The starting design is an 87-residue minibinder modelled against ADP-ribose pyrophosphatase YjhB, a NUDIX family protein from Geodermatophilaceae.

Target sequence, possibly a single domain of the protein: MLSSTDGWTACDQGHRHWGRAGAAGLLIHRDGPDGVELLLQHRAWWSHHGGTWGTPGGALHAGEAPADGALREVREELGLTAADVVLGAQSVDDHGGWAYTTVLARPVRRFEAVELRLDGESDGVAWVPLAGLSAVVLHPGLAASLDRLRPLLGDGAAPPPTAG

Starting design: DLEKFKKELAKEFAKRLNERFRKVFKNREPMPWSLFSVNVFKKDGRLNVRVKPFVDVDDMSDEDFELYRKTAKEVYKEIKEELKKLQ

Co-folded model of the target and the binder:
Amino acid sequence: MLSSTDGWTACDQGHRHWGRAGAAGLLIHRDGPDGVELLLQHRAWWSHHGGTWGTPGGALHAGEAPADGALREVREELGLTAADVVLGAQSVDDHGGWAYTTVLARPVRRFEAVELRLDGESDGVAWVPLAGLSAVVLHPGLAASLDRLRPLLGDGAAPPPTAG
Amino acid sequence: DLEKFKKELAKEFAKRLNERFRKVFKNREPMPWSLFSVNVFKKDGRLNVRVKPFVDVDDMSDEDFELYRKTAKEVYKEIKEELKKLQ
């Protein structure tokens, strides 16, 4: 049965988004040999923007805080729990009437993508270097958010030009 | 040969997807919801499948999208299991 928040909604810009209460995802990142790496999943072809790489996440339940929703989705999709990560900053992509919250997190300890168990809604997961993101097709929301996210990811991110 | 086998397998998977979605959505318009491009390829010594639907899911109602995802997940699981048996 669909939850009361499962459904299309339109933002103030006229675009449709899945999740009437908004959506959230968990951007797990770590230091790698070539700089910051992001844990991304390959979205199933039947999904909105299927075939792209994006953060694990999904639609929020009614009244659900973005961090709780992001952790719930990561546990369901990858088997990681709150004990596996340290939560950090949040970045809100507010479209007006609908918002996507990226919750940053760092792993408590190193794990490789092959150790994760996928549960049905994606067909791959990988640590992708931030410097190598041009080599994959990104979810449009993630691609549009990179300038806001880079400063939050540490040394590999450029400072916002308008702050300077 | 291997190329012919992969092409025949891709046609079978596309037919299965088409028939399953046509049955589930038989009274819907437009019928591109039952159209898929399927490619069977070999990577790292294993057969893999890539599916690309012709429909934009943004055009579906909430209920149709959930039914679409459920149907897709079921058929894709069957296809993936069949590929494993062929390895």

The binder meets the target with helices, strands and a loop. Its L17, F36, V51 and P53 gather around target W45, while Y68, R69 and K73 on helix 2 lie against target W46, and A72 and Y76 touch both rings. The beginning of helix 2 and the preceding loop cover another patch, which includes target W8, R16, W18 and H48. All structures and binding changes described here are computed predictions, not experimental observations.

The first variant carries K73L, in helix 2, and is expected to be a weaker binder than the starting design. Lysine rests its hydrocarbon stem against target W46 and pairs its charged tip with target E121. Leucine keeps the tryptophan contact but cannot form the salt bridge, which probably accounts for the loss.

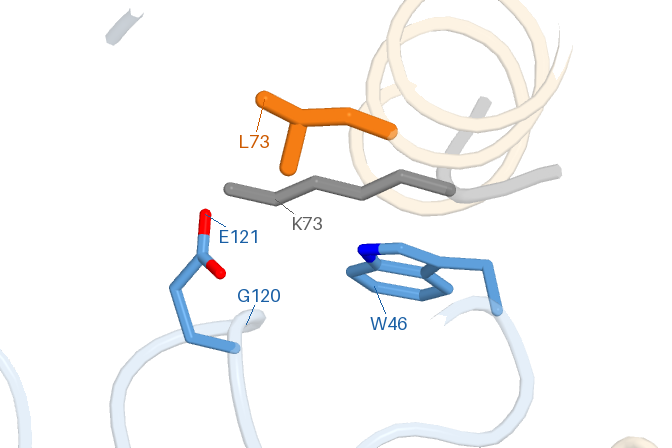
K73L beside target W46, G120 and E121, with the old side chain in gray, the new one in orange and target residues in blue. These views use one predicted model apiece and draw its polar contacts as dashes; some don't hold up in repeat predictions, and the text doesn't count them.

With K73F at the same position, predicted binding is essentially unchanged. Phenylalanine also touches target W46 and gives up the salt bridge to E121, so that bridge is not indispensable. An aromatic ring may pack against tryptophan well enough to compensate where leucine does not. The starting design remains the best so far.

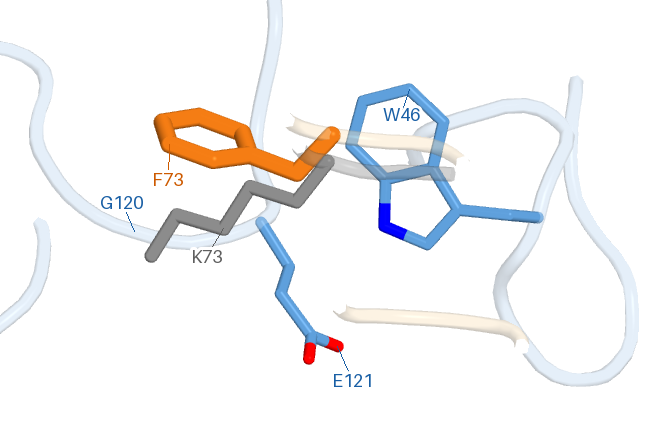
K73F with target W46, G120 and E121.

P53V, in strand 2, greatly reduces predicted binding. The original proline lies against target W45, but the variant cannot be placed reliably on the target, so its contacts are unknown. Valine is also small and nonpolar, which suggests that hydrophobicity alone is insufficient here.

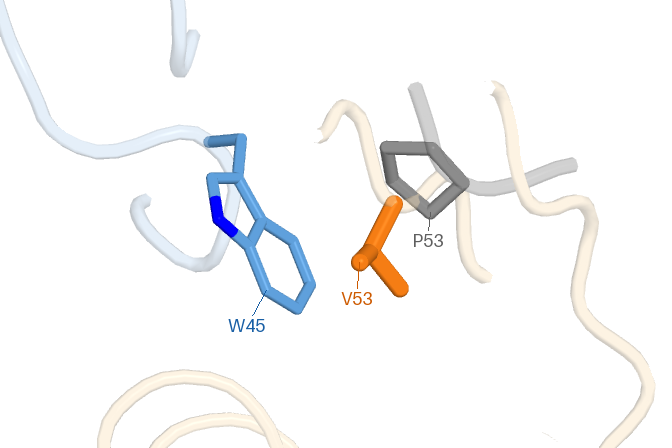
P53V laid onto the earlier design's pose, next to target W45.

Removing that side chain with P53G is likewise expected to give a much weaker binder. Again no dependable arrangement of the complex emerges. Glycine offers no ring for target W45 to rest on and frees a backbone that proline restrains, and either effect could contribute.

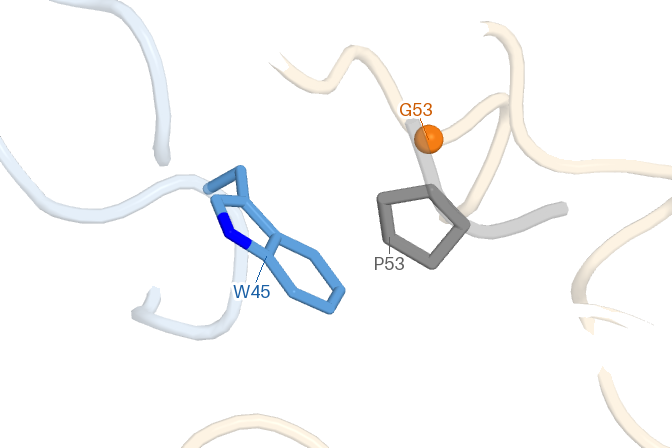
P53G and target W45.

The substitution F36W enlarges an aromatic residue in strand 1, and predicted binding is reduced. Both the old and the new ring touch target W45, so the contacts alone do not explain the result. The bulkier indole may fit less comfortably among the other binder residues around that tryptophan.

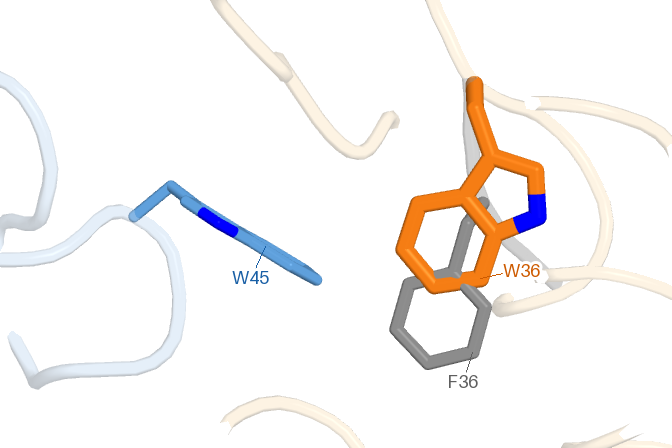
F36W alongside target W45.

In the loop before helix 2, D58N leaves predicted binding about the same. Asparagine preserves both the backbone hydrogen bond to target R16 and the hydrogen bond to target H48. Because the amide resembles aspartate in shape but is neutral, the negative charge appears unnecessary at this position. The substitution is not carried forward.

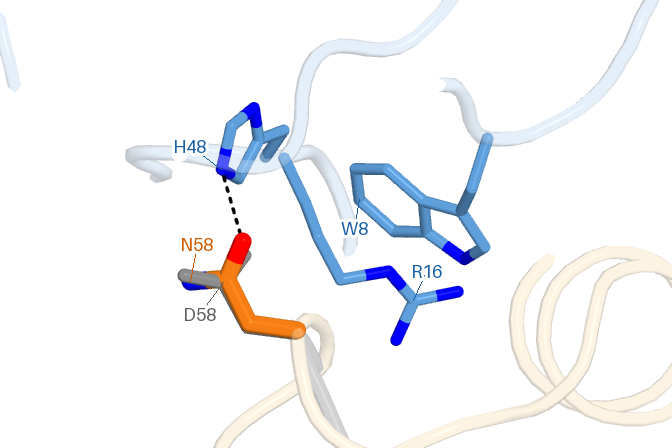
D58N with target W8, R16 and H48.

R69H, in helix 2, is expected to make a weaker binder. Arginine lies along target W46 and reaches E121 for a salt bridge, whereas the shorter, mostly neutral histidine touches target W18 and W46 without that bridge. The binder also moves: its D58 hydrogen bonds to the backbone of target H49 instead of to H48, and its M60 loses a backbone hydrogen bond to target R16. New packing of binder F65 against target S47, and of binder Y68 against target W45, apparently does not make up the difference.

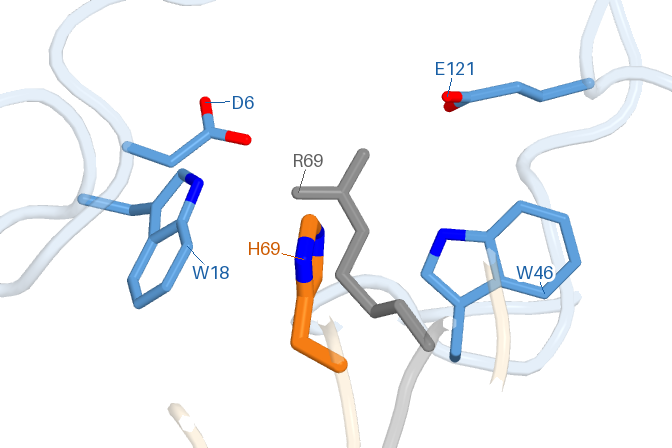
R69H among target D6, W18, W46 and E121.

At the neighbouring position, Y68V sharply reduces predicted binding. Tyrosine presents a broad surface to target W46, and with valine the binder finds no convincing placement. A short, branched side chain probably cannot cover the same area, and valine is also less well suited to a helix.

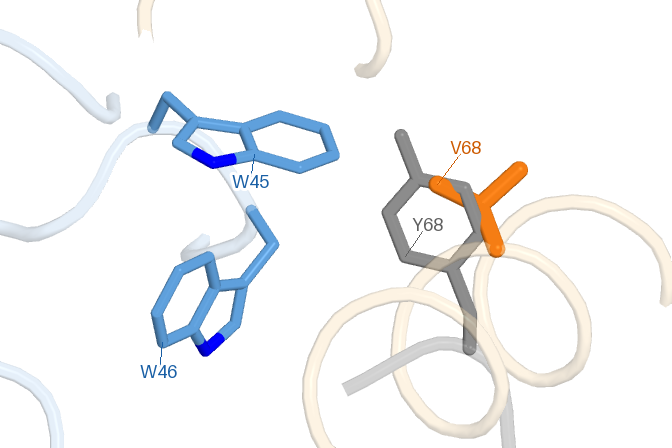
Y68V beside target W45 and W46.

The variant with V51D, in strand 2, is expected to be a far weaker binder. Valine belongs to the nonpolar cluster around target W45, and the variant's bound position is too uncertain to describe. A likely cause is the cost of stripping water from a carboxylate and putting it in hydrophobic surroundings.

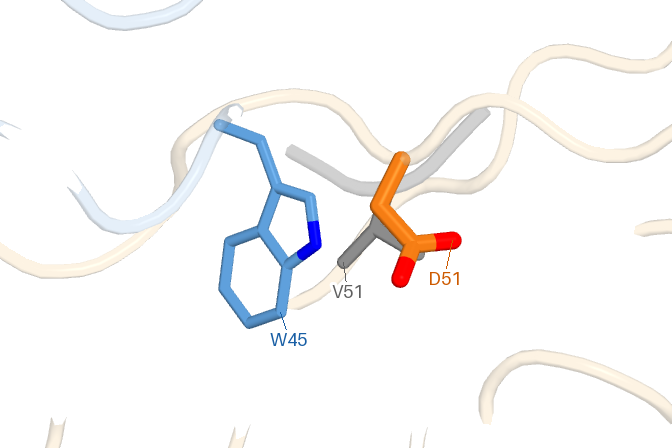
V51D and target W45.

Predicted binding is also greatly reduced by F65D, in helix 2. Phenylalanine spans target W8 and W18. Aspartate still touches W8 and even hydrogen bonds to it, but the W18 contact disappears and the binder shifts. A new hydrogen bond seems a poor exchange for an aromatic ring packed against both tryptophans.

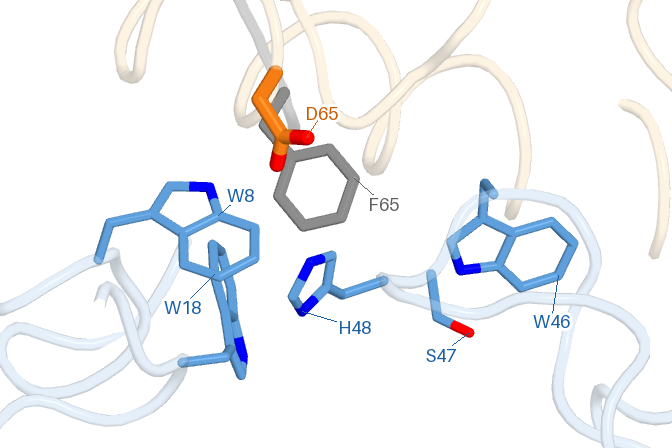
F65D with target W8, W18, W46, S47 and H48.

P53Y puts a large aromatic residue in strand 2 and is expected to give a much weaker binder. No trustworthy complex shows whether tyrosine could take over the contact with target W45. Since glycine, valine and tyrosine all fare badly, the position probably depends on proline's particular shape or backbone geometry. The starting design is still the best so far.

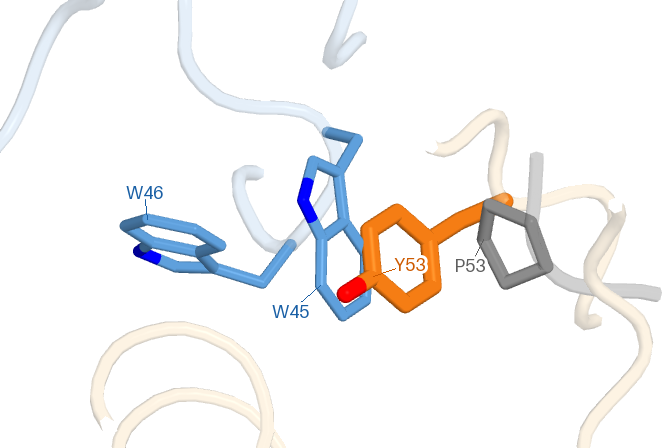
P53Y laid onto the earlier design's pose, with target W45 and W46.

D59K reverses a charge in the binder's loop, and predicted binding is improved. Aspartate and lysine both only graze target R16, while the adjacent binder D58 gains packing against target W8 and loses its hydrogen bond to H48. These contacts offer no clear explanation, and simple charge pairing would favor aspartate near an arginine. A subtle adjustment of the loop is one possibility. This variant becomes the best design so far, and K59 is carried forward.

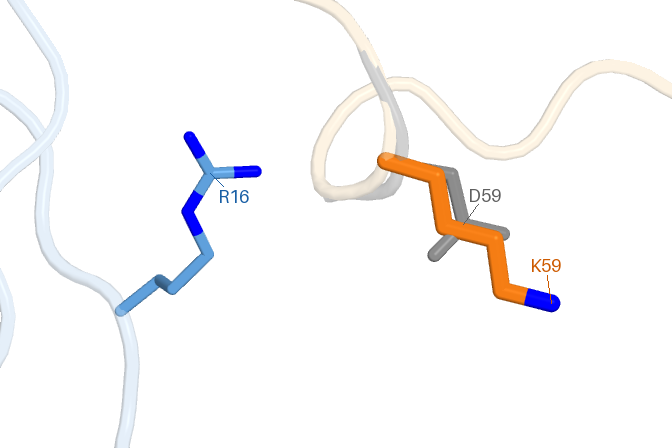
D59K near target R16.

On this new background, D62W at the start of helix 2 reduces predicted binding. Aspartate touches target G7, hydrogen bonds to the backbone of W8 and forms a salt bridge with R20. Tryptophan trades all of this for packing against target D6 and W18, while binder D58 leaves target W8 and regains its bond to H48. Even beside an aromatic patch, well-placed polar interactions appear to be worth more than added bulk.

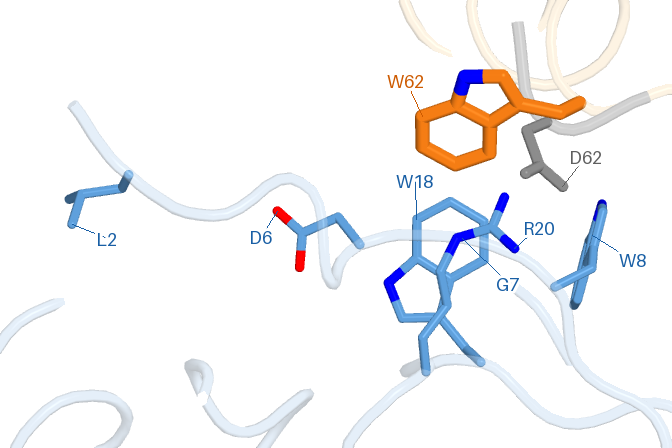
D62W among target L2, D6, G7, W8, W18 and R20.

With K73D, the design is expected to be a far weaker binder than the best so far. Lysine contacts target W46 and E121, whereas the aspartate variant has no reliable bound arrangement. Leucine and phenylalanine remove the positive charge but still supply nonpolar surface. Aspartate supplies little and would bring a negative charge near target E121, which may explain the larger penalty.

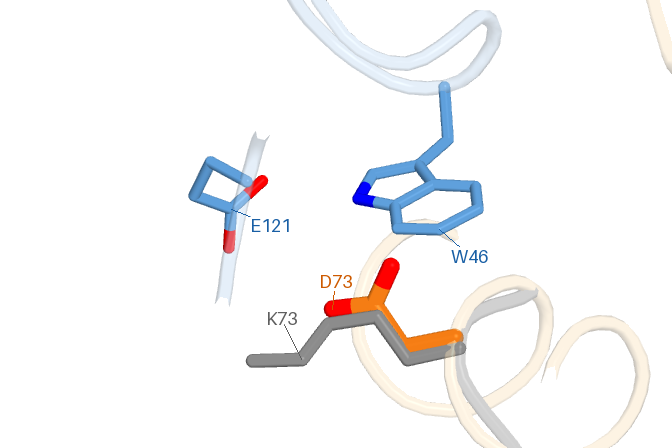
K73D laid onto the earlier design's pose, beside target W46 and E121.

Shortening another helix 2 side chain with R69A greatly reduces predicted binding. In the best design so far, this arginine packs against target W18 and W46, without its earlier salt bridge, and alanine scarcely reaches W46. The binder's loop also rearranges: D58 loses its packing against target W8 and its backbone bond to R16, and binder M60 loses its backbone bond to target W8. In return, D58 bonds to target H48, and binder D62 gains packing against target W8 and a salt bridge with R16. Taken with R69H, the result suggests that arginine's long reach helps seat the binder.

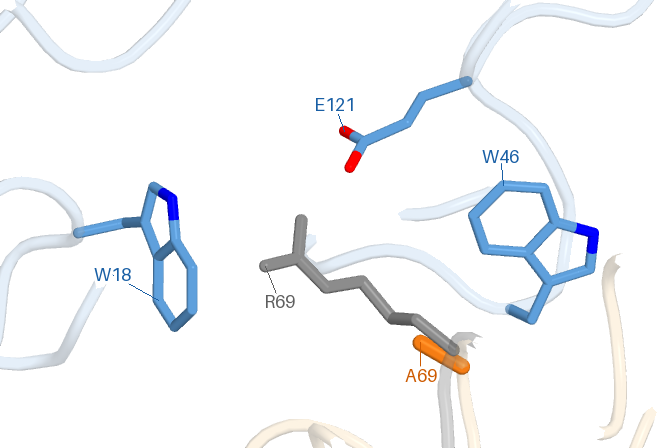
R69A with target W18, W46 and E121.

The charge reversal E66K, also in helix 2, is expected to make a stronger binder. Glutamate touches target L2 and W18 but sits close to the like charge of D6. Lysine keeps the W18 contact and packs against D6, so relief of repulsion is a plausible cause. Elsewhere, binder F65 gains contact with target H48, binder D58 exchanges packing against target W8 for a hydrogen bond to H48, and binder K73 loses its salt bridge to target E121. The variant, carrying both K59 and K66, becomes the best design so far.

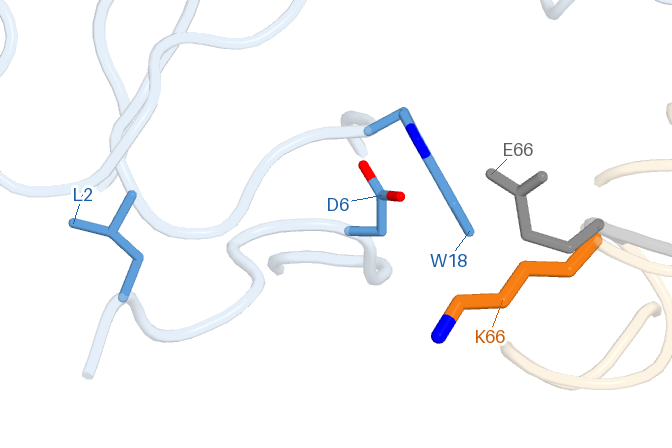
E66K beside target L2, D6 and W18.

Adding R50Y, in strand 2, makes no appreciable difference to predicted binding. Neither arginine nor tyrosine keeps a consistent contact with the target. The salt bridge between binder K73 and target E121 returns without evident benefit, and the substitution is not kept.

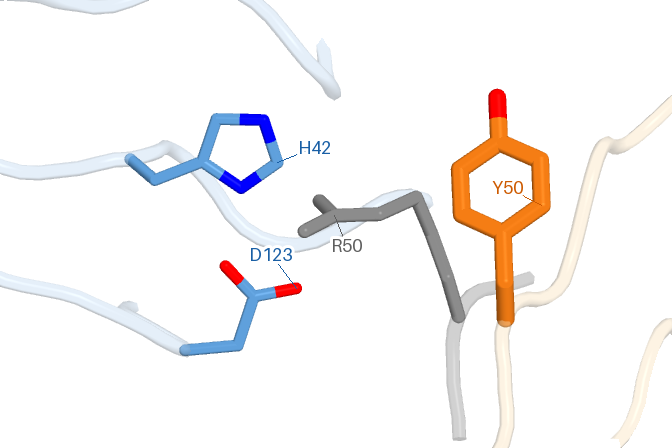
R50Y with target H42 and D123.

The best design overall combines D59K and E66K. Its interface is modelled with confidence, and it is expected to be a much stronger binder than the starting design. It retains the original packing around target W45 and W46, and binder Y76 also hydrogen bonds to target D123.

Final design: DLEKFKKELAKEFAKRLNERFRKVFKNREPMPWSLFSVNVFKKDGRLNVRVKPFVDVDKMSDEDFKLYRKTAKEVYKEIKEELKKLQ

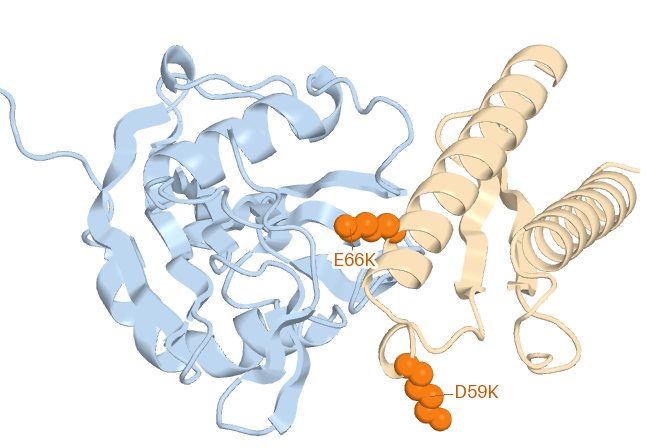
The whole final complex, with the target in pale blue, the binder in pale orange and the side chains changed by D59K and E66K as orange spheres.

Against this target, the predictions favor a binder that fits closely around the tryptophans. Target W45 calls for a nonpolar cluster, with proline at binder position 53, a hydrophobic residue such as valine at 51, and phenylalanine in preference to tryptophan at 36. Binder L17, A72 and Y76 complete that surface, although no variant tests them. Target W46 is best served by a broad ring such as tyrosine at binder position 68, a long arginine at 69, and lysine or phenylalanine at 73. Target W8 and W18 favor a nonpolar ring at binder position 65.

Around this core, the preferred charge depends on the position. The predictions favor aspartate at binder position 62, facing target R20, and lysine at 66, facing target D6. They also favor lysine at 59, for less obvious reasons, and accept aspartate or asparagine at 58. The changes to avoid are replacing binder P53, shortening the side chains at 68 or 69, trading the polar contacts at 62 for bulk, and putting aspartate against the tryptophans at binder positions 51, 65 or 73.